Substitutions in a nanobody against a Burkholderiales response regulator

The target was a response regulator from Burkholderiales, possibly a single domain of it: MSLNPPRILLVEDEAIIAFDIFMQLKDLGYDAVGPVKTGERAIEAAGHLRPDLILMDIHLAGEMDGISAAQAIRTQFDLPCVFLSAFDGDATRERAMLAKPSGYLTKPFAECDLRTVIEDALANP

The starting nanobody, numbered sequentially along its chain, was: QLQLVESGGGLVQAGGSMRLSCAASRNDDIIYMGWHRQAPGKQRELVAKIIYYSIDYADSVKGRFTISRDNTKNTVYLQMNSLKVEDTAVYYCAAFGFEENELYWGQGTQVTVSS

Predicted complex (target, then binder):
């Protein structure tokens, strides 16, 4: 048993969704941190909090979207991201995959799908 | 970090009313504010909560308690009417927001309902 549960940073700008996912992470036994609501804050939090994984909504408040934030985080800190996405067009999905995410989860999702994508991402960052 | 200050508790006779207040030290990006209670020998339980525009109550207090929020003062209130002896508990304010990293709790305020 790990004495230090994996630290998961949540990046989500919609308050109800952010609270819901954050509580799911806690219920699953993770060290949930954040949530933060902009790509810029996500980059800052990744550096300061050093999470093991970032759950990154593609569409965020501010100028920077989640794909750009994930690329910056990989470049600056070598930290893995799992994207959270609503239904998006092929161009958005293709652009997201160029960021080499450790997973991709379409909203809405069940708690078991969240657990599975996180476990896979942590095993194969 | 978020600090919560409860006030308004005390002793009241059954059938009476009481209003609890909880002020948060910062009002930036608070998502959740709510009231929980813990009676002697019991687990802490939800009483009422506000998430954004959504309000929810425990079944045991519906129709008697009203939660409200004053965003200009970053304060949540619990108006408790038709109080019963079984409402006796320590009442805790709870809050959660962006970049707070955890749910924060006040120190609690005792409410005692005498017959």
């Amino acid at each position: 048993m790990s004495l230090n549960p994996p630290r998961i940073l949540l990046v989500e700008d919609e308050a109800i969704i952010a609270f819901d996912i954050f509580m799911q992470l806690k219920d699953l036994g993770y060290d949930a941190v954040g949530p933060v609501k902009t790509g810029e804050r996500a980059i800052e939090a990744a550096g300061h909090l050093r999470p093991d994984l970032i759950l990154m909504d593609i569409h965020l408040a501010g100028e920077m979207d989640g794909i750009s934030a994930a690329q910056a985080i990989r470049t600056q800190f070598d930290l893995p991201c799992v994207f959270l996405s609503a239904f998006d067009g092929d161009a958005t999905r293709e652009r997201a995959m160029l960021a080499k995410p450790s997973g991709y989860l379409t909203k809405p999702f069940a708690e078991c799908d969240l657990r599975t994508v996180i476990e896979d991402a942590l095993a194969n960052p | 970090q978020l600090q919560l200050v409860e006030s308004g508790g005390g002793l009241v006779q059954a059938g009476g009313s009481m209003r609890l207040s909880c002020a948060a030290s910062r009002n930036d990006d608070i998502i959740y504010m709510g009231w929980h209670r813990q009676a002697p020998g019991k687990q802490r339980e939800l009483v009422a909560k506000i998430i954004y525009y959504s309000i929810d109550y425990a079944d045991s207090v519906k129709g008697r308690f009203t939660i409200s929020r004053d965003n200009t003062k970053n304060t949540v209130y619990l108006q408790m009417n038709s109080l019963k002896v079984e409402d006796t508990a320590v009442y805790y304010c709870a809050a959660f927001g962006f970049e707070e990293n955890e749910l924060y709790w006040g120190q609690g305020t005792q409410v005692t309902v005498s017959s």

Nothing was measured experimentally; all structures and binding effects were computational predictions.

The first mutant was E99->D + N101->G, in the binder's CDR3. E99 made a backbone hydrogen bond with target P35, lay against V36 and formed a salt bridge with R41, while N101 touched target V33 and hydrogen-bonded to G34. Computational scoring placed the mutant below the running best, which remained the starting design. The backbone bonds and salt bridge survived, but the shorter residues gave up their packing and the side-chain bond to G34. In this background, those losses may have outweighed small packing gains elsewhere.

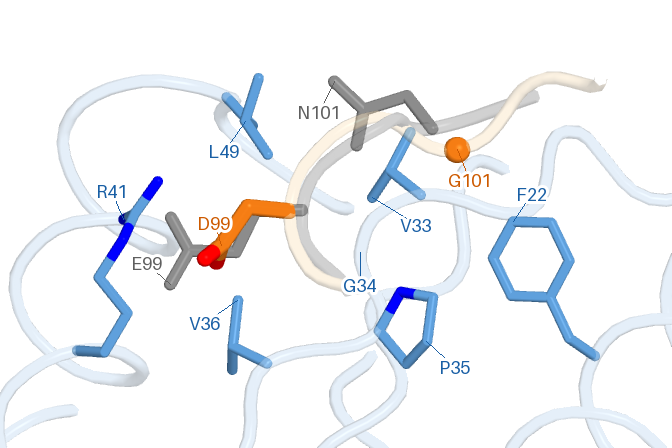
E99->D + N101->G near target V33, G34, P35, V36 and R41, with old side chains gray, new ones orange and target residues blue. Each close-up shows one of several predicted models, with close polar atoms joined by dashes; the text follows the consensus of the predictions, so the two can differ.

Y32->M + E100->T changed a CDR1 tyrosine that rested on target F19 and a CDR3 glutamate that grazed target G34. The pair left the binder's predicted hold far looser than that of the running best. No reliable bound arrangement emerged. Loss of aromatic packing on F19 was a plausible cause, although the threonine could also have disturbed CDR3.

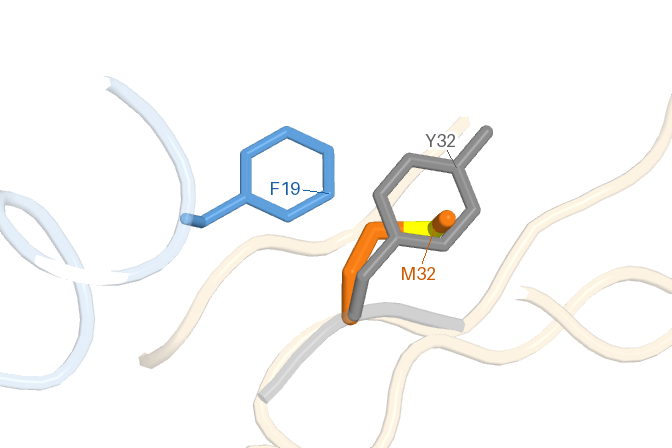
Y32->M beside target F19, overlaid on the earlier design's pose.

In D29->E + F96->I, the original CDR1 aspartate formed a salt bridge with target K37, and the CDR3 phenylalanine sat among target F19, F22 and P35. Checked in silico, this looked like a large downgrade, and the binder could not be placed with confidence. Glutamate preserved the charge but changed its reach, while branched isoleucine may have been a poor replacement for a flat ring.

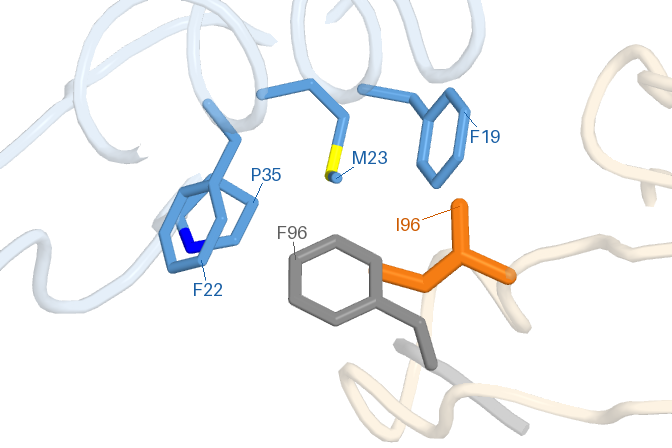
F96->I among target F19, F22, M23 and P35.

I51->L + Y52->K altered CDR2, where both old residues contacted target I16 and I51 also met target F19. The prediction ranked this mutant far below the running best. It gave no trustworthy contacts to examine, but a reshaped side chain and a new positive charge may together have suited this nonpolar helical surface poorly.

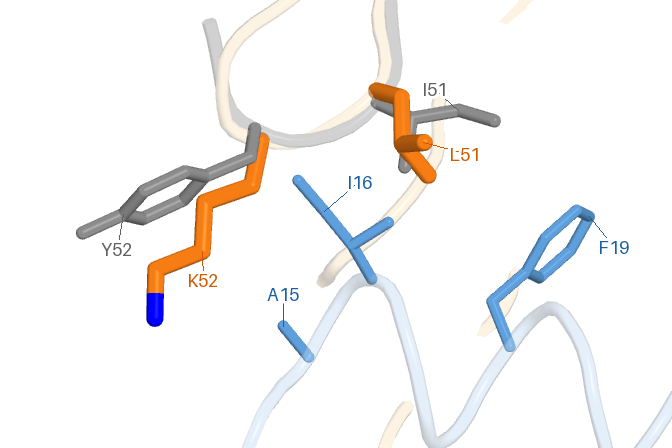
I51->L + Y52->K near target A15, I16 and F19, overlaid on the earlier design's pose.

F98->Y + E102->L replaced a CDR3 ring lying against target A15, A18, P35 and K37, and a glutamate that only brushed target F22. The modelled hold came out looser than that of the running best. Yet Y98 added hydrogen bonds to the backbone of target E12, D13 and A15, while L102 merely skimmed target F22 and K26. These contacts did not explain the decline.

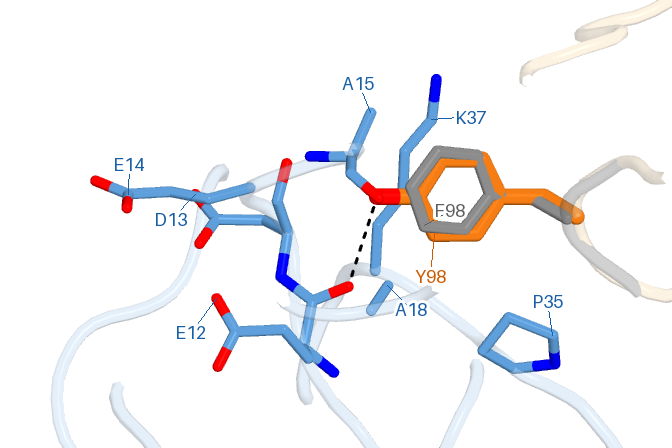
F98->Y with target E12, D13, A15, A18, P35 and K37.

D29->N + N101->K changed the binder's salt-bridge partner for target K37 and the asparagine adjoining target V33 and G34. In silico it appeared to be a severe downgrade, with no dependable model of the complex. Removing a negative charge and adding a positive one may have been unfavorable near target K37 and R41.

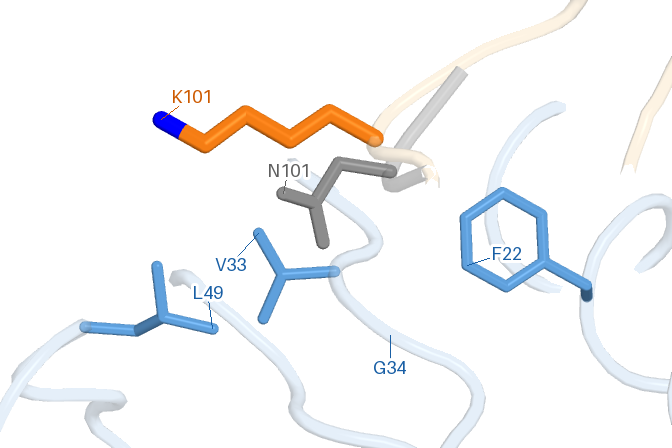
N101->K near target F22, V33, G34 and L49.

D29->W + N101->Q revisited the same positions, with their links to target K37, V33 and G34. Scoring of the computed complex put it far beneath the running best, and its geometry was uncertain. Tryptophan could not supply the salt bridge, which may have mattered, but its effect could not be separated from that of the longer amide.

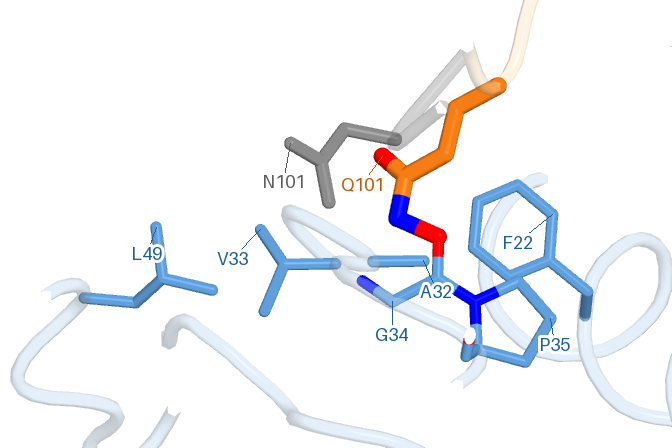
N101->Q near target F22, V33, G34 and P35.

D29->Q + E99->V replaced the acidic binder residues that paired with target K37 and R41, respectively. The substitutions left the predicted grip much weaker than that of the running best. No convincing binding mode was found, possibly because neither neutral side chain could complement the target's positive charges.

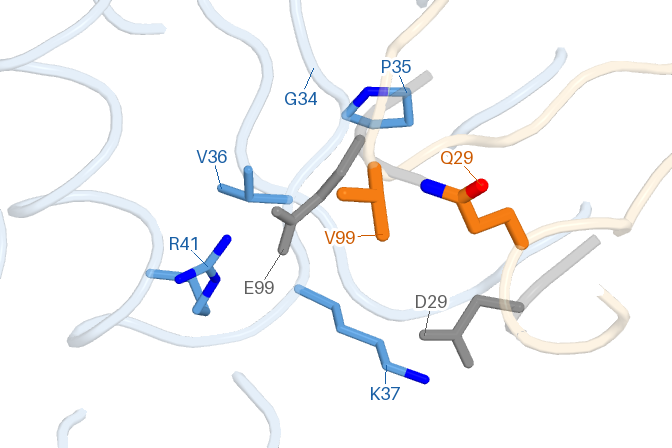
D29->Q + E99->V near target P35, V36, K37 and R41, overlaid on the earlier design's pose.

E100->G + L103->F lay in CDR3, where E100 made only glancing contact with target G34 and L103 had no persistent partner on the target. A computational check indicated an upgrade, and the mutant became the running best. G100 remained marginal, but F103 now rested against target F19 and M23. The larger ring probably extended the coverage of this hydrophobic helix face, though glycine may also have helped the loop turn.

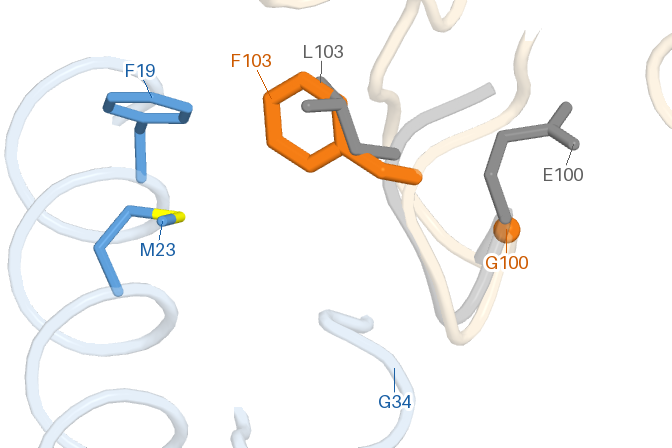
E100->G + L103->F with target F19, M23 and G34.

N101->H + F103->V changed that new ring on target F19 and M23, along with the asparagine at target V33 and G34. Predicted scoring placed it below the running best. H101 preserved the asparagine's interactions, whereas V103 lost F19 and scarcely reached M23. This pointed to the missing ring as the likelier cause, in keeping with leucine's earlier lack of contact.

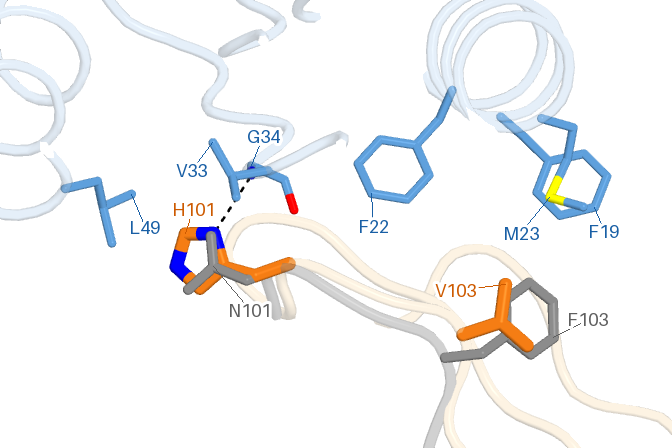
N101->H + F103->V near target F19, M23, V33 and G34.

Y52->D + F98->Y altered the CDR2 tyrosine on target I16 and the CDR3 phenylalanine, which now lay against target D13, A15, A18, P35 and K37. The pair tightened the predicted hold, and both substitutions joined the running best. D52 only grazed target A15, while Y98 hydrogen-bonded to the backbone of target E12, D13 and A15. A hydroxyl suited those polar backbone groups, but the same bonds had appeared in the unsuccessful F98->Y + E102->L. The partner substitution or the background therefore seemed to matter too.

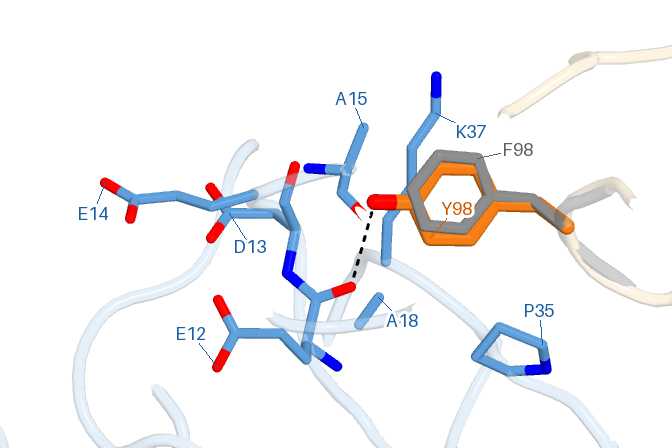
F98->Y beside target E12, D13, A15, P35 and K37.

In F96->W + N101->Y, the old ring contacted target F19, F22 and P35, and the asparagine met target V33 and G34. Checked in silico, the mutant looked like a downgrade. W96 kept the same partners, but Y101 lost the hydrogen bonds to G34, and binder Y98 lost its bond to target A15. The added bulk may have shifted CDR3 out of alignment with the target backbone.

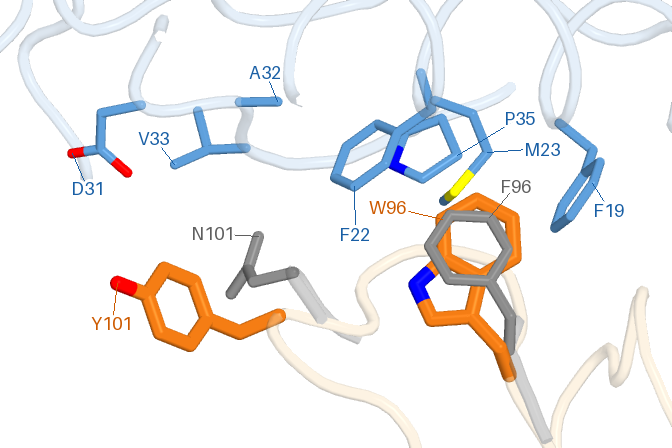
F96->W + N101->Y near target F19, F22, V33 and P35.

I51->V + Y98->F shortened the CDR2 residue on target I16 and F19 and removed the hydroxyl bonded to target E12, D13 and A15. Computed scoring put it about level with the running best, which was retained. V51 lost I16 and F98 lost the hydrogen bonds, but binder Y53 picked up target I16 and binder I31 met target F19. Either this new packing compensated, or the hydroxyl contributed less than its bonds suggested.

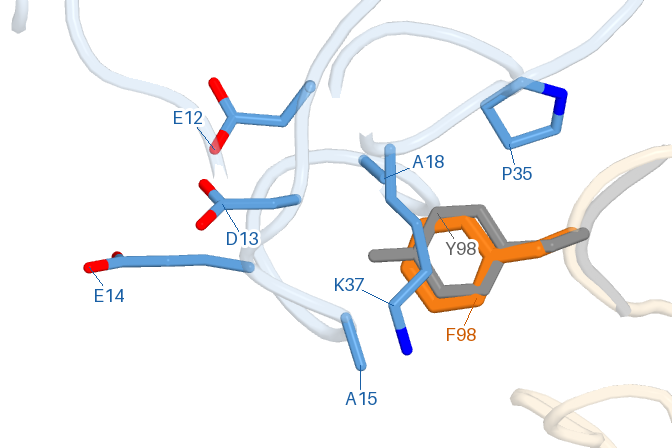
Y98->F with target E12, D13, A15, A18, P35 and K37.

F96->I + Y98->R exchanged both CDR3 rings that contacted target P35, the first also lying on target F19 and F22 and the second on A18, V36 and K37. The expected hold was far looser than that of the running best, and the binder found no well-defined placement. Lost ring packing was a likely reason, perhaps compounded by putting arginine near the positive K37.

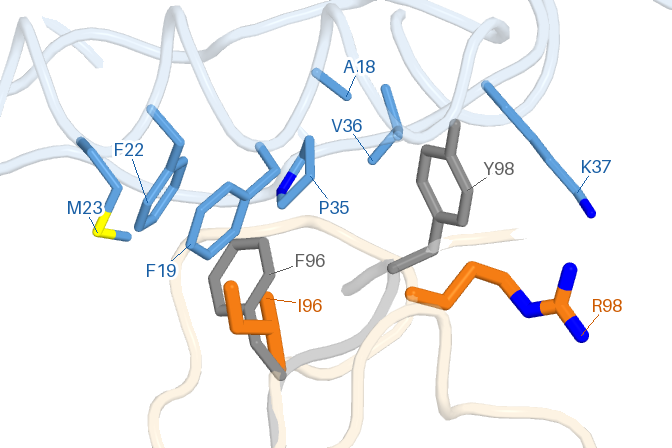
F96->I + Y98->R near target A18, F19, F22, P35 and K37, overlaid on the earlier design's pose.

F96->Y + E99->P changed the ring among target F19, F22 and P35, and the glutamate that bonded to the P35 backbone and paired with target R41. The calculation suggested a large downgrade and yielded no credible complex. Proline lacks both a backbone NH and a charge, so it probably broke both links. The tyrosine hydroxyl may also have fitted badly in nonpolar surroundings.

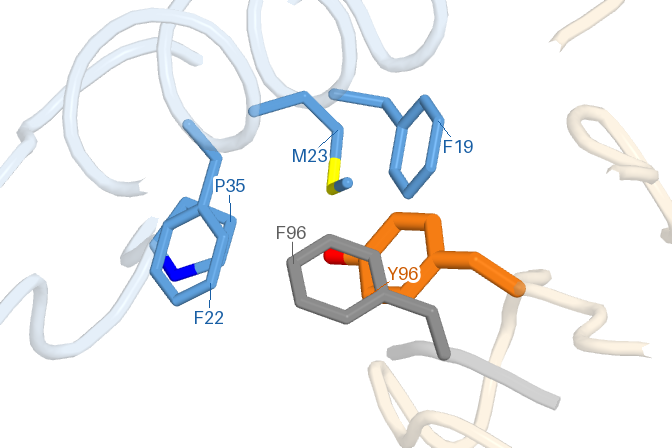
F96->Y among target F19, F22, M23 and P35.

Y98->N + N101->M replaced the tyrosine spanning the target loops around D13 and P35, and the asparagine beside target V33 and G34. The prediction placed it far below the running best, leaving the new contacts unknown. Asparagine was probably too small to fill the space of the ring, although methionine could have shared the blame.

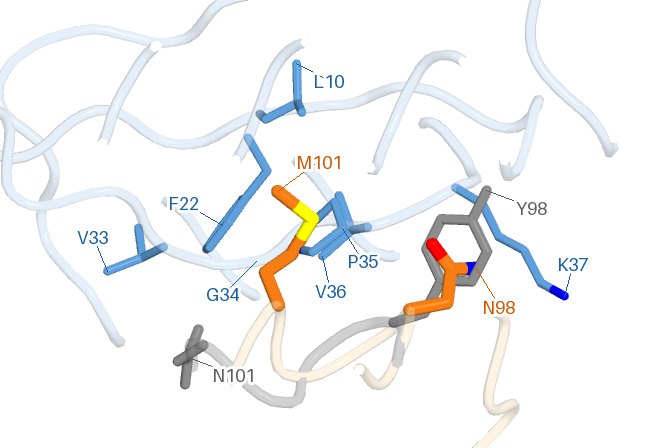
Y98->N + N101->M near target V33, G34, P35, V36 and K37, overlaid on the earlier design's pose.

E99->D + N101->G then recurred in the updated background, where E99 still engaged target P35, V36 and R41, and N101 target V33 and G34. It left the predicted hold about as it was, so the running best stood. The backbone bonds and salt bridge again persisted as side-chain contacts with V33, G34 and V36 disappeared. Binder I31 gained target F19, and binder F96 gained target M23. The cost of this pair evidently depended on the rest of the binder.

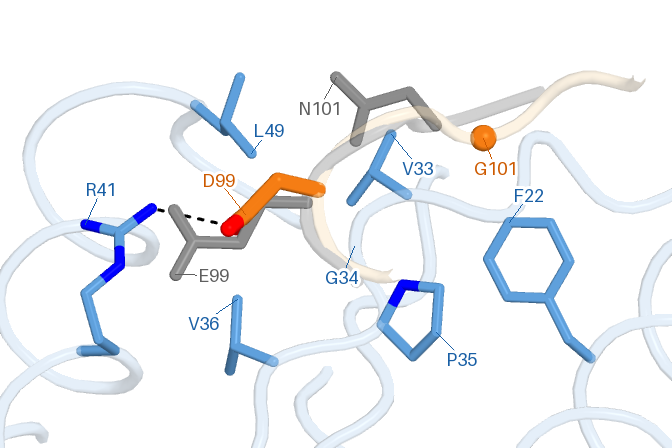
E99->D + N101->G with target V33, G34, P35, V36 and R41.

G97->V + N101->G changed a CDR3 glycine that lightly touched target G34 and P35, together with the asparagine on target V33 and G34. Checked in silico, it looked like an upgrade and became the running best. V97 hardly met P35, G101 kept only the backbone bond to G34, and binder F96 again reached target M23. Direct contacts did not readily explain the gain. Valine may have restricted the loop to a favorable shape, but neither substitution was tested alone.

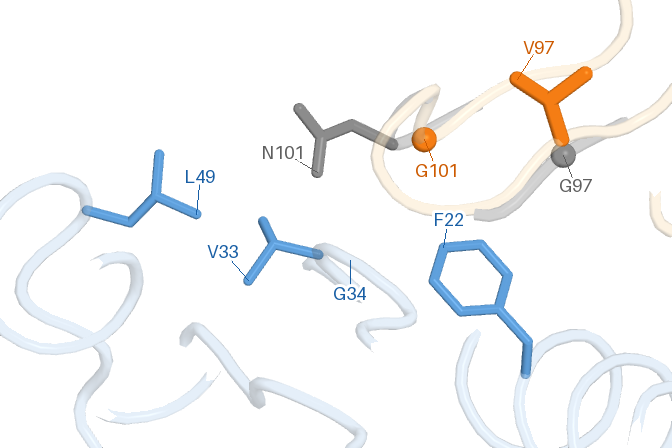
G97->V + N101->G near target F22, V33, G34 and L49.

E99->D + E102->R shortened the glutamate at target P35, V36 and R41, and reversed the charge of a binder residue with no lasting target contact. Computational scoring placed it level with the running best, and it was not carried forward. D99 lost V36 but kept the backbone bond and salt bridge, while R102 stayed unengaged. Charge and backbone pairing thus seemed more important than length at position 99.

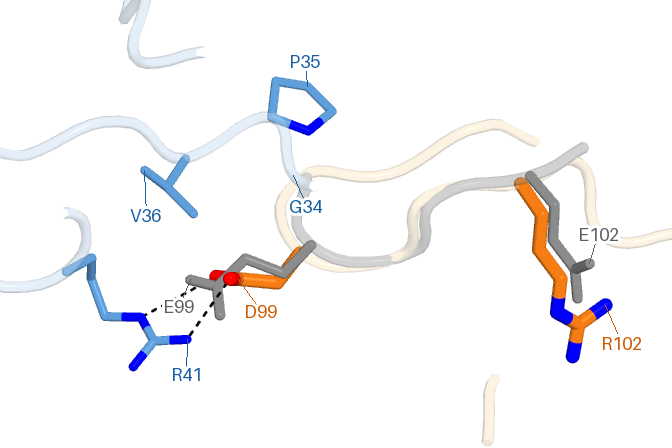
E99->D + E102->R near target G34, P35, V36 and R41.

The best design overall carried Y52->D + G97->V + F98->Y + E100->G + N101->G + L103->F. It was predicted to bind far better than the starting nanobody, with a confidently modelled interface, and its sequence was: QLQLVESGGGLVQAGGSMRLSCAASRNDDIIYMGWHRQAPGKQRELVAKIIDYSIDYADSVKGRFTISRDNTKNTVYLQMNSLKVEDTAVYYCAAFVYEGGEFYWGQGTQVTVSS

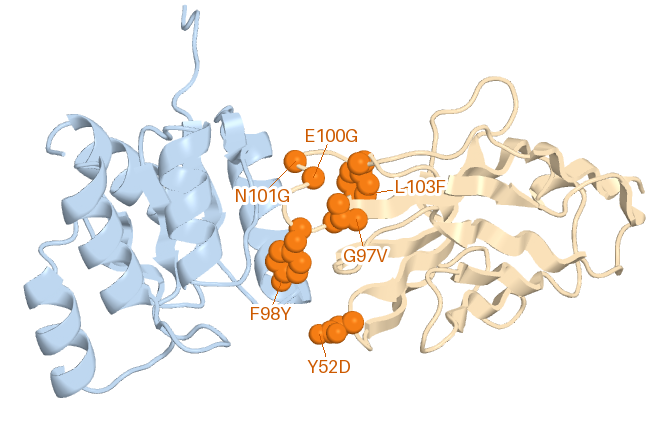
The whole final complex, with the target pale blue, the binder pale orange and side chains that differ from the start as orange spheres.

The predictions favored a binder that covered the hydrophobic helix face around target F19. Binder I31, Y32 and I51 supplied nonpolar packing from CDR1 and CDR2, while phenylalanines at 96 and 103 extended it to target M23, with F96 also meeting F22 and P35. Binder position 98 called for an aromatic ring between target A18, P35 and K37. Tyrosine added hydrogen bonds there, but its advantage over phenylalanine was not established.

Beside that patch, the favored designs kept binder D29 opposite target K37 and an acidic residue at 99 opposite target R41. They also paired the backbone of binder positions 99 and 101 with target P35 and G34, for which glycine sufficed at 101. Binder positions 52, 97, 100 and 102 ended with little direct role in the interface.

The changes to avoid, on these predictions, were neutralizing the acids at binder positions 29 and 99, removing the rings at 32, 96, 98 or 103, and putting proline at 99 or bulky residues at 101. No mutant that replaced F96 fared well, even with another aromatic residue. Because every mutant carried paired substitutions, each of these preferences remained an inference from combinations.